Student: The target is the protein component of bacterial ribonuclease P: MLPAHERLRKTSVFQRAYAARNSVSFGCGTLYVLHRRPPAKPGGKARPEALAKAKVGNQLKLPLVGFSISKKVFKSACKRNRAKRRVREAYRLVKNSFDDNFRQEAAMHRWYALVYVINPTALTLGFTEIASAIRESLVKAGKKFGQKQ

The starting design is an 89-residue minibinder: NNHFAEVLRKQYIAEAREQMQAVKAEYDRKEKAAGSDEDEDRLFGEMVDKMLAIIDEAVAEYDILVGGDADQSQKLRTALVLVAIAVIQ

Structure prediction before any mutation:
């Protein structure tokens, strides 16, 4: 289970992630990335809390992660819960598989929230296939949004 | 010494795989007895917690033996993540 400080629960953050339109498709869904706000320009108001959190290393600035699954697409509650669990637990493992070079190039410290929108393909995949798809989603996001902050 | 680090890494991978296989077997038995979606969710999360603990302990020991070489320690961590995923399958 994800630690409480990594669990995305607020509907407003899900909506912000979707509205940002920073997304990548992968084998069993779509990943939306919501970036942290940049520091205020010189002379503007900065939020001290956000700046202080941005200065802390990767372990203290882990993104919130949320998982969305449609009842219209997945009618069985059991299947929805199973798919969500397997994707969540694959993410918990896979996030530990990246080295510092990749994390820097992908600018992973800039990710405020990740939203996984799970499609029905997740029901036909084994755990290894789900984990590979999750890894690919993070690599794609890193390439698409890295270095641009 | 890259050869020393590589040989040692293979030993840690083999030992961790055995531990992870034992954890998987334990949780397969527990999941057979699960009575609800909440129990299944908790048991799966606990299994992954134990896999991550095996990884963290192995990497912490290995890190000391390779003199705090972060690149070598990350190589072991990445390999163990892949082993855990394969065991959970």
């Amino acid at each position: 289970m994800l630690p409480a400080h990594e669990r995305l629960r607020k509907t407003s953050v899900f909506q912000r992630a979707y509205a940002a339109r920073n997304s990548v498709s992968f084998g069993c869904g779509t990943l939306y990335v919501l970036h942290r706000r940049p520091p205020a320009k010189p002379g503007g108001k900065a939020r001290p809390e956000a700046l202080a959190k941005a200065k802390v290393g990767n372990q203290l600035k882990l993104p919130l992660v949320g998982f969305s699954i449609s009842k219209k697409v997945f009618k069985s509650a059991c299947k929805r819960n199973r798919a969500k669990r397997r994707v969540r637990e694959a993410y918990r493992l896979v996030k530990n598989s990246f080295d510092d070079n990749f994390r820097q190039e992908a600018a992973m410290h800039r990710w405020y929230a990740l939203v996984y929108v799970i499609n029905p393909t997740a029901l036909t995949l084994g755990f290894t296939e789900i984990a590979s798809a999750i890894r690919e989603s993070l690599v794609k996001a890193g390439k698409k949004f890295g270095q641009k902050q | 010494n890259n050869h020393f680090a590589e040989v040692l890494r293979k030993q840690y991978i083999a030992e961790a795989r055995e531990q992870m296989q034992a954890v998987k077997a334990e949780y397969d038995r527990k999941e057979k007895a699960a009575g609800s979606d909440e129990d299944e969710d908790r048991l799966f999360g606990e299994m992954v917690d134990k896999m991550l603990a095996i990884i963290d302990e192995a990497v912490a020991e290995y890190d000391i033996l390779v003199g705090g070489d972060a690149d070598q320690s990350q190589k072991l961590r990445t390999a163990l993540v892949l082993v855990a995923i394969a065991v959970i399958q």

How does it sit on the target?

Tutor: Every structure and binding effect here is computed, not measured. On the binder's second helix, Asp41 forms salt bridges with target Arg85 and Arg88, and Asp49 with target Arg92. Binder Phe44, Val48 and Leu52, with Val81, Ile85 and Ile88 from the third helix, cover a hydrophobic patch around target Leu93 and Phe127. Binder Gln74, Arg77 and Thr78 meet the target from Asn96 to Asp99.

Student: Is G45S worth pursuing for binding?

Tutor: Yes, it is predicted to bind better, and becomes the parent, the design that further changes build on. The second-helix glycine only grazes target Met1, Glu89 and Arg92. Serine adds a hydroxyl and hydrogen-bonds to target Arg88 and Glu89, which probably explains the gain.

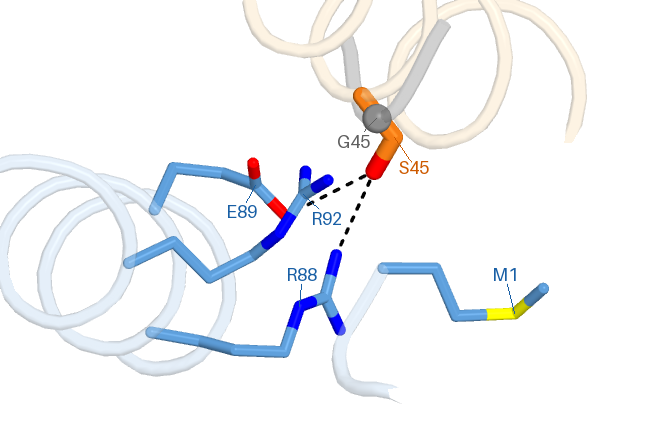
G45S with target Met1, Arg88, Glu89 and Arg92, showing the old residue in gray, the new in orange and the target's in blue. The close-ups each come from a single predicted structure, whose polar contacts are dashed; the description keeps to bonds found in a majority of the models.

Student: Is it correct to say that E38A outperforms the parent?

Tutor: No, predicted binding is on par, so the parent stays. Neither glutamate nor alanine at this second-helix position keeps contact with the target, although binder Gln89 now rests against target Phe127.

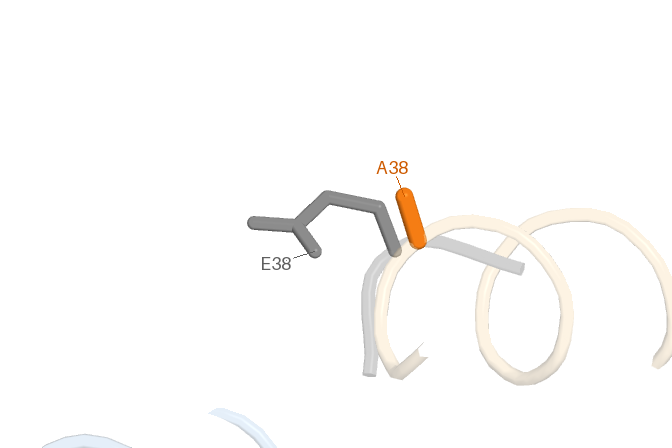
E38A, with no target residue close enough to draw.

Student: With D63S and Q89N, does the binder hold on as well as before?

Tutor: Yes, and even better in the prediction, so both are kept. Binder position 63, in the second helix, has no steady contact either way. At the binder's tip, Gln89 only brushes the target, whereas the shorter Asn89 hydrogen-bonds to the backbone of target Phe127 and Thr128 and to the Thr128 side chain. That may help, but neither change is tested alone.

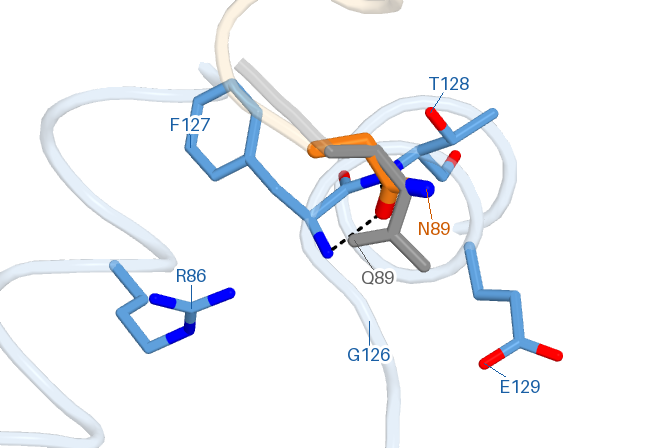
Q89N with target Gly126, Phe127, Thr128 and Glu129.

Student: Does S45N with D49R represent an improvement?

Tutor: No, a large predicted regression. In the parent, Ser45 now hydrogen-bonds to the backbone of target Met1, and Asp49 pairs with target Arg92. The variant cannot be placed reliably, so its contacts are unknown. Arginine facing arginine would plausibly repel, though the larger residue at 45 could also hurt.

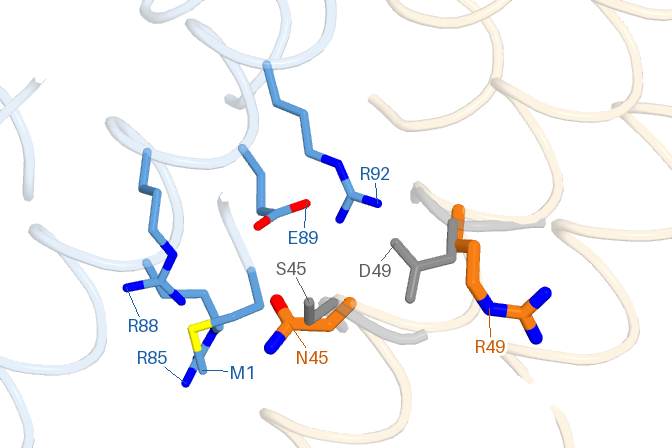
S45N and D49R with target Met1, Arg88, Glu89 and Arg92.

Student: Is binding preserved, improved or reduced following V48R?

Tutor: Greatly reduced, by prediction. Binder Val48 nestles against target Glu89 and Leu93, and with arginine no trustworthy arrangement emerges. A long, charged side chain probably cannot fit that space.

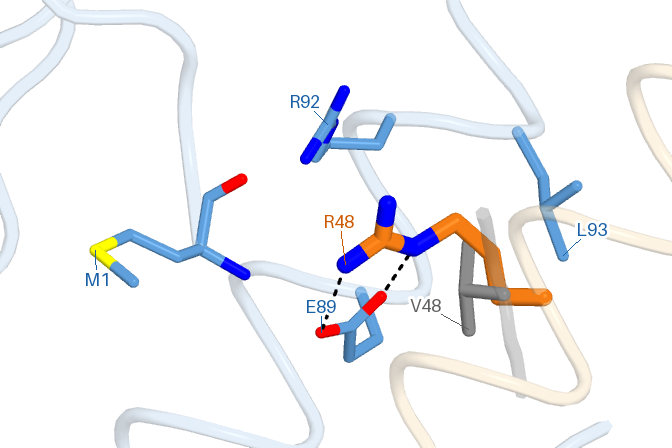
V48R with target Met1, Glu89, Arg92 and Leu93.

Student: Which binds more tightly, the parent or the variant with Q74H and T78V?

Tutor: The variant is predicted to, and becomes the parent. In the third helix, Gln74 hydrogen-bonds to the backbone of target Asn96 and touches Asp99; histidine bonds to the backbone of target Ser97 and lies along Ser97, Phe98 and Asp99. Binder Val78 loses threonine's hydrogen bond to target Ser97 but stays against it. Elsewhere, binder Asp41 gains a salt bridge to target Arg85, and binder Ser45 a hydrogen bond to target Arg92. The pair may seat the binder better.

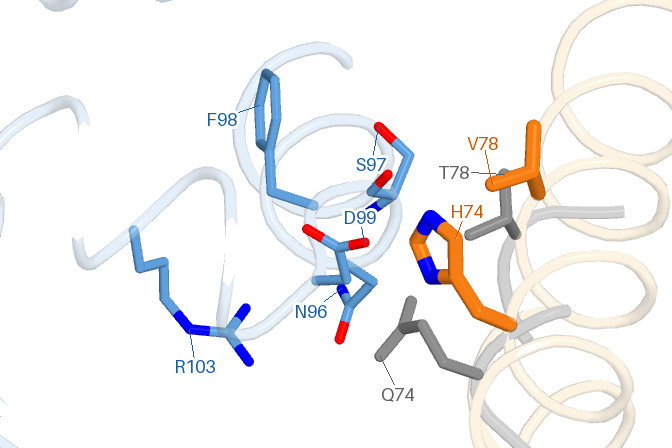
Q74H and T78V with target Asn96, Ser97, Phe98 and Asp99.

Student: Is H3E with V7E worth pursuing?

Tutor: No, it is expected to bind worse. These first-helix positions have no lasting target contact before or after, so contacts do not explain the loss.

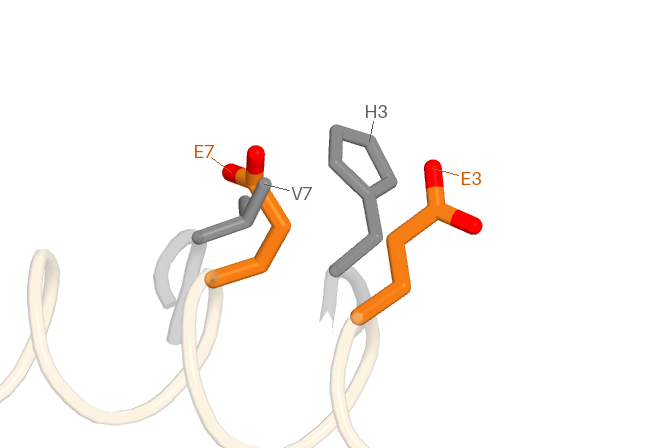
H3E and V7E, with no target residue within drawing range.

Student: Would it be fair to say that I88Q outperforms the parent?

Tutor: No, it is predicted to underperform badly. Both side chains touch target Phe127, while binder Asn89 trades packing for a hydrogen bond with target Thr128. A polar amide is presumably a poor replacement for hydrocarbon against that aromatic ring.

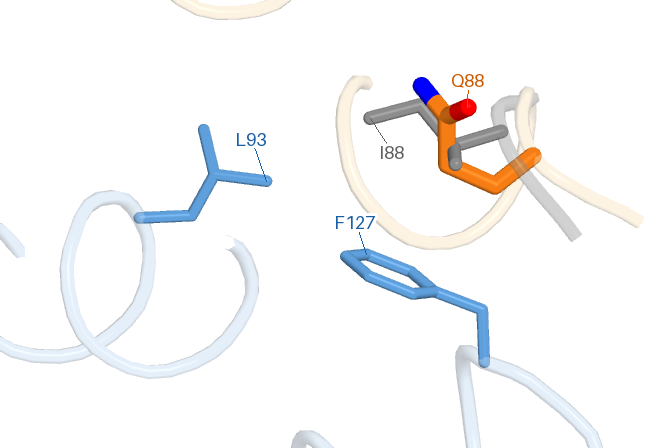
I88Q with target Leu93 and Phe127.

Student: With D49Y and H74K, does the binder still hold on as well?

Tutor: No, its modelled hold is far weaker. Binder Tyr49 loses the salt bridge and hardly reaches target Arg92. Binder Lys74 gains a salt bridge with target Asp99 but gives up histidine's contacts with Ser97 and Phe98, and binder Val78 also leaves target Ser97. The new charge pair apparently cannot cover these losses.

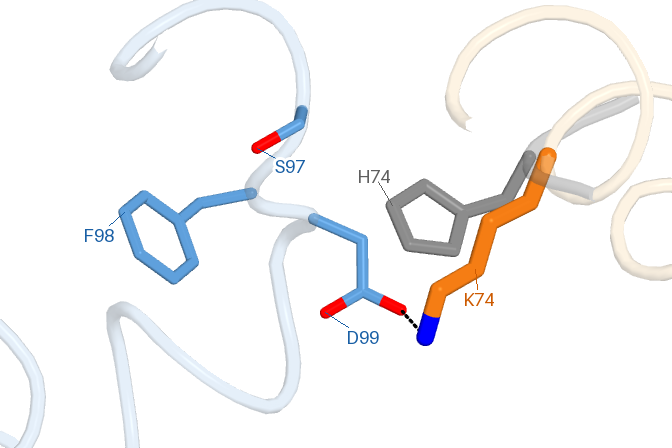
H74K with target Ser97, Phe98 and Asp99.

Student: Is F44T with I88Y an improvement?

Tutor: No, a predicted regression. Binder Thr44 keeps phenylalanine's contacts with target Arg85 and Glu89 but loses Phe127. Binder Tyr88 still meets target Phe127 and adds Glu89, while binder Asn89 loses contacts with target Thr128. Poorer hydrophobic cover of target Phe127 may be responsible, through either change.

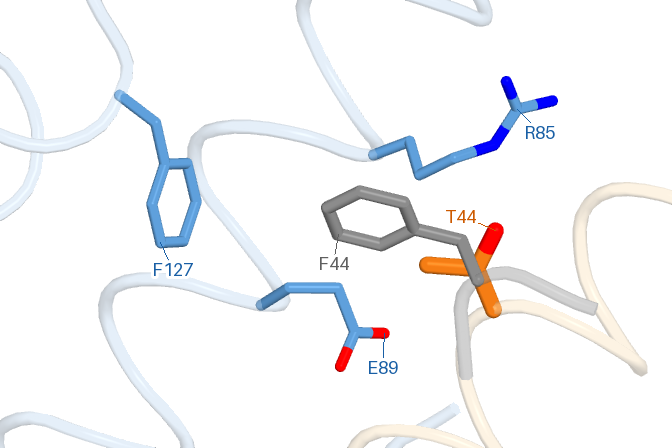
F44T with target Arg85, Glu89 and Phe127.

Student: Does D49L preserve, improve or reduce binding?

Tutor: It sharply reduces predicted binding. Leucine is branched like aspartate but uncharged, and only skims target Arg92. Because this change comes alone, it points to the lost salt bridge as important.

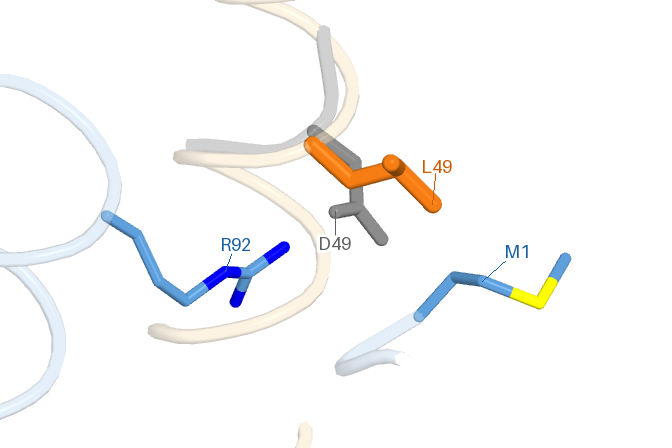
D49L with target Met1 and Arg92.

Student: Compare D49H plus I88M with the parent: which binds more tightly?

Tutor: The parent, by a wide predicted margin. Binder His49 forfeits the salt bridge to target Arg92, while binder Met88 keeps target Phe127 and adds Leu93. The missing negative charge is the likely cause, leaving methionine's own effect unknown.

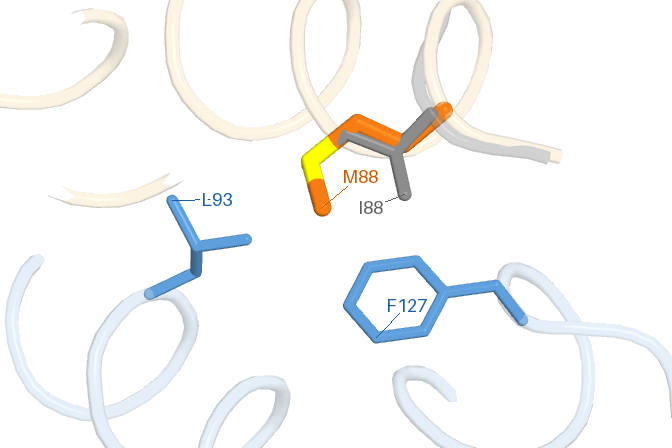
I88M with target Leu93 and Phe127.

Student: Is the variant with E18R and V83T worth pursuing?

Tutor: Yes, computed binding is better, and both changes carry forward. Binder position 18 is in the first helix and 83 in the third. Neither engages the target steadily before or after, so the contacts leave this gain unexplained.

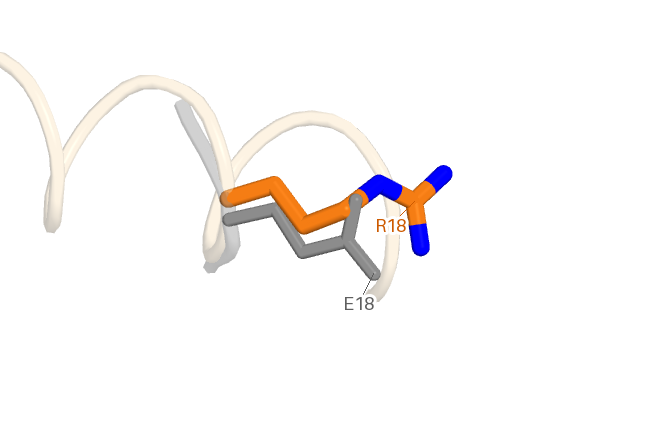
E18R, with no target residue near enough to show.

Student: Does L52I with A86Q outperform this parent?

Tutor: No, they are on par in predicted binding, and the parent stays. Binder Leu52 touches target Leu93, whereas isoleucine leans on target Arg92. Binder position 86, in the third helix, just grazes target Thr128 either way.

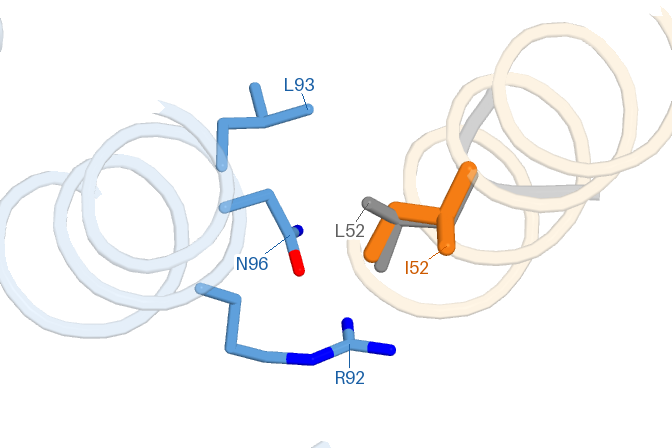
L52I with target Arg92, Leu93 and Asn96.

Student: Does E40W hold on as well as before?

Tutor: Yes, just as well in the model, though it is not adopted. Both residues at this second-helix position scarcely reach target Arg85, so the large ring seems to find little to cover.

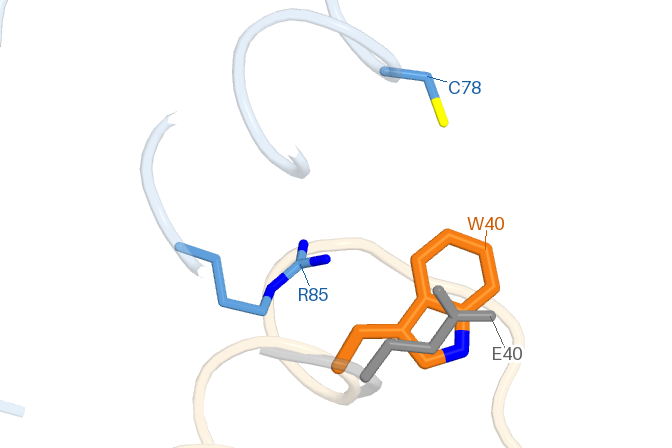
E40W with target Cys78 and Arg85.

Student: Does V48L represent an improvement?

Tutor: No, a large computed regression. Leucine keeps valine's contacts with target Glu89 and Leu93 and adds Arg92. However, binder Asp41 loses its salt bridge to target Arg88, and binder Phe44 and Leu52 part from target Arg85 and Leu93, respectively. The extra carbon seems to wedge its neighbours away.

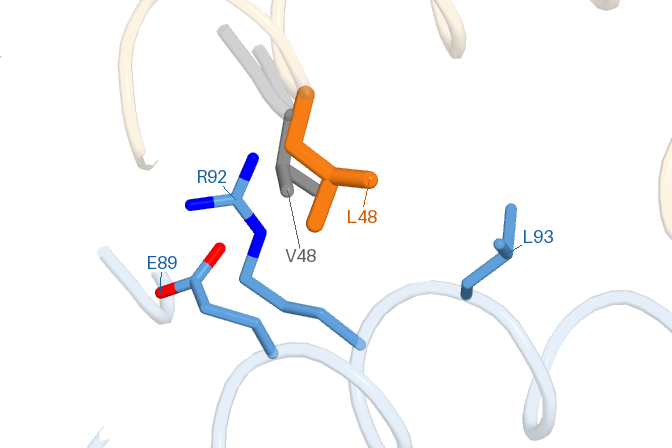
V48L with target Glu89, Arg92 and Leu93.

Student: Is binding preserved, improved or reduced following N2E and N89Q?

Tutor: Preserved, by prediction, and the parent stays. Binder position 2, in the first helix, remains off the interface. Binder Gln89 now makes the same backbone hydrogen bonds to target Phe127 and Thr128 as asparagine, which cautions against crediting the earlier gain to Q89N alone.

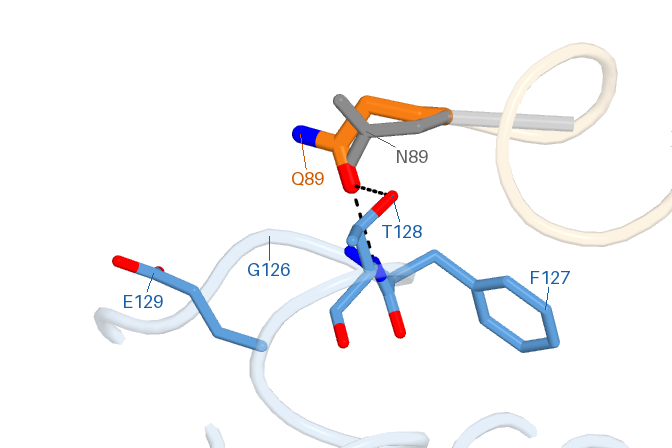
N89Q with target Gly126, Phe127, Thr128 and Glu129.

Student: Which binds more tightly, I55M with A86H or the parent?

Tutor: Neither; the predictions look equivalent, so the parent remains. In the second helix, Met55 reaches target Asn96 where isoleucine has no steady partner, apparently to little benefit. Binder His86, like alanine, only brushes target Thr128.

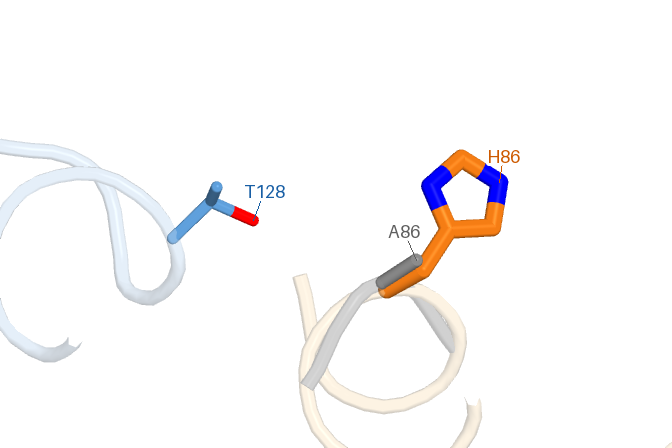
A86H with target Thr128.

Student: Is S36G with N89D worth pursuing?

Tutor: Not for binding, which is predicted to be unchanged, so neither is kept. Binder loop position 36 has no steady contact either way. Binder Asp89 keeps the backbone bond to target Phe127 and bonds to the side chain of Thr128 instead of its backbone, seemingly an even trade.

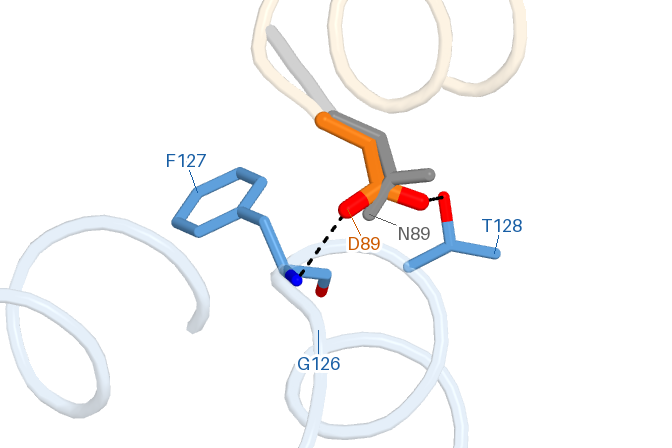
N89D with target Gly126, Phe127 and Thr128.

Student: Which design is best overall?

Tutor: The one carrying E18R, G45S, D63S, Q74H, T78V, V83T and Q89N. It is predicted to bind far better than the start, with a confidently modelled interface: NNHFAEVLRKQYIAEARRQMQAVKAEYDRKEKAAGSDEDEDRLFSEMVDKMLAIIDEAVAEYSILVGGDADQSHKLRVALVLTAIAVIN

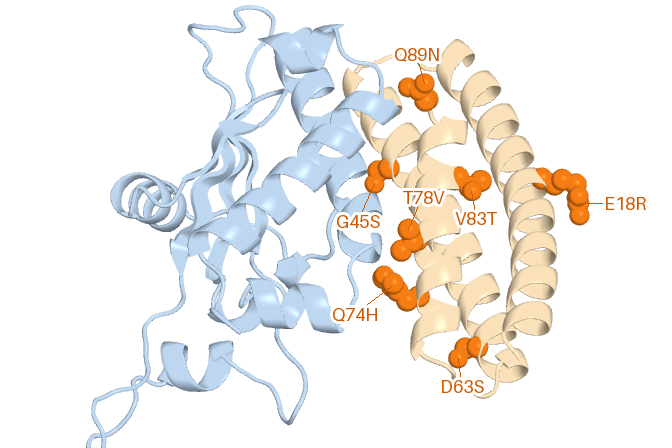
The final complex, with the target pale blue, the binder pale orange and side chains that differ from the start as orange spheres.

Student: What does this target want from a binder?

Tutor: The predictions favor acidic side chains facing its arginines: binder Asp49 at target Arg92, binder Asp41 at target Arg85 and Arg88, and, in the final design, binder Asp37 at target Arg85. Of these, only Asp49 is tested by substitution. Around target Leu93 and Phe127, they favor closely fitting hydrophobic residues, namely binder Phe44, Val48 and Ile88, alongside the unvaried Val81 and Ile85.

They also favor a small hydrogen-bonding serine at binder position 45, and His74 with Val78 against the target's Ser97 to Asp99 stretch. Binder position 89 accepts asparagine, glutamine or aspartate, while added bulk at 40 or 86 brings no evident gain. Above all, the predictions argue against removing the negative charge at binder position 49, enlarging Val48, or putting a polar side chain in place of Ile88.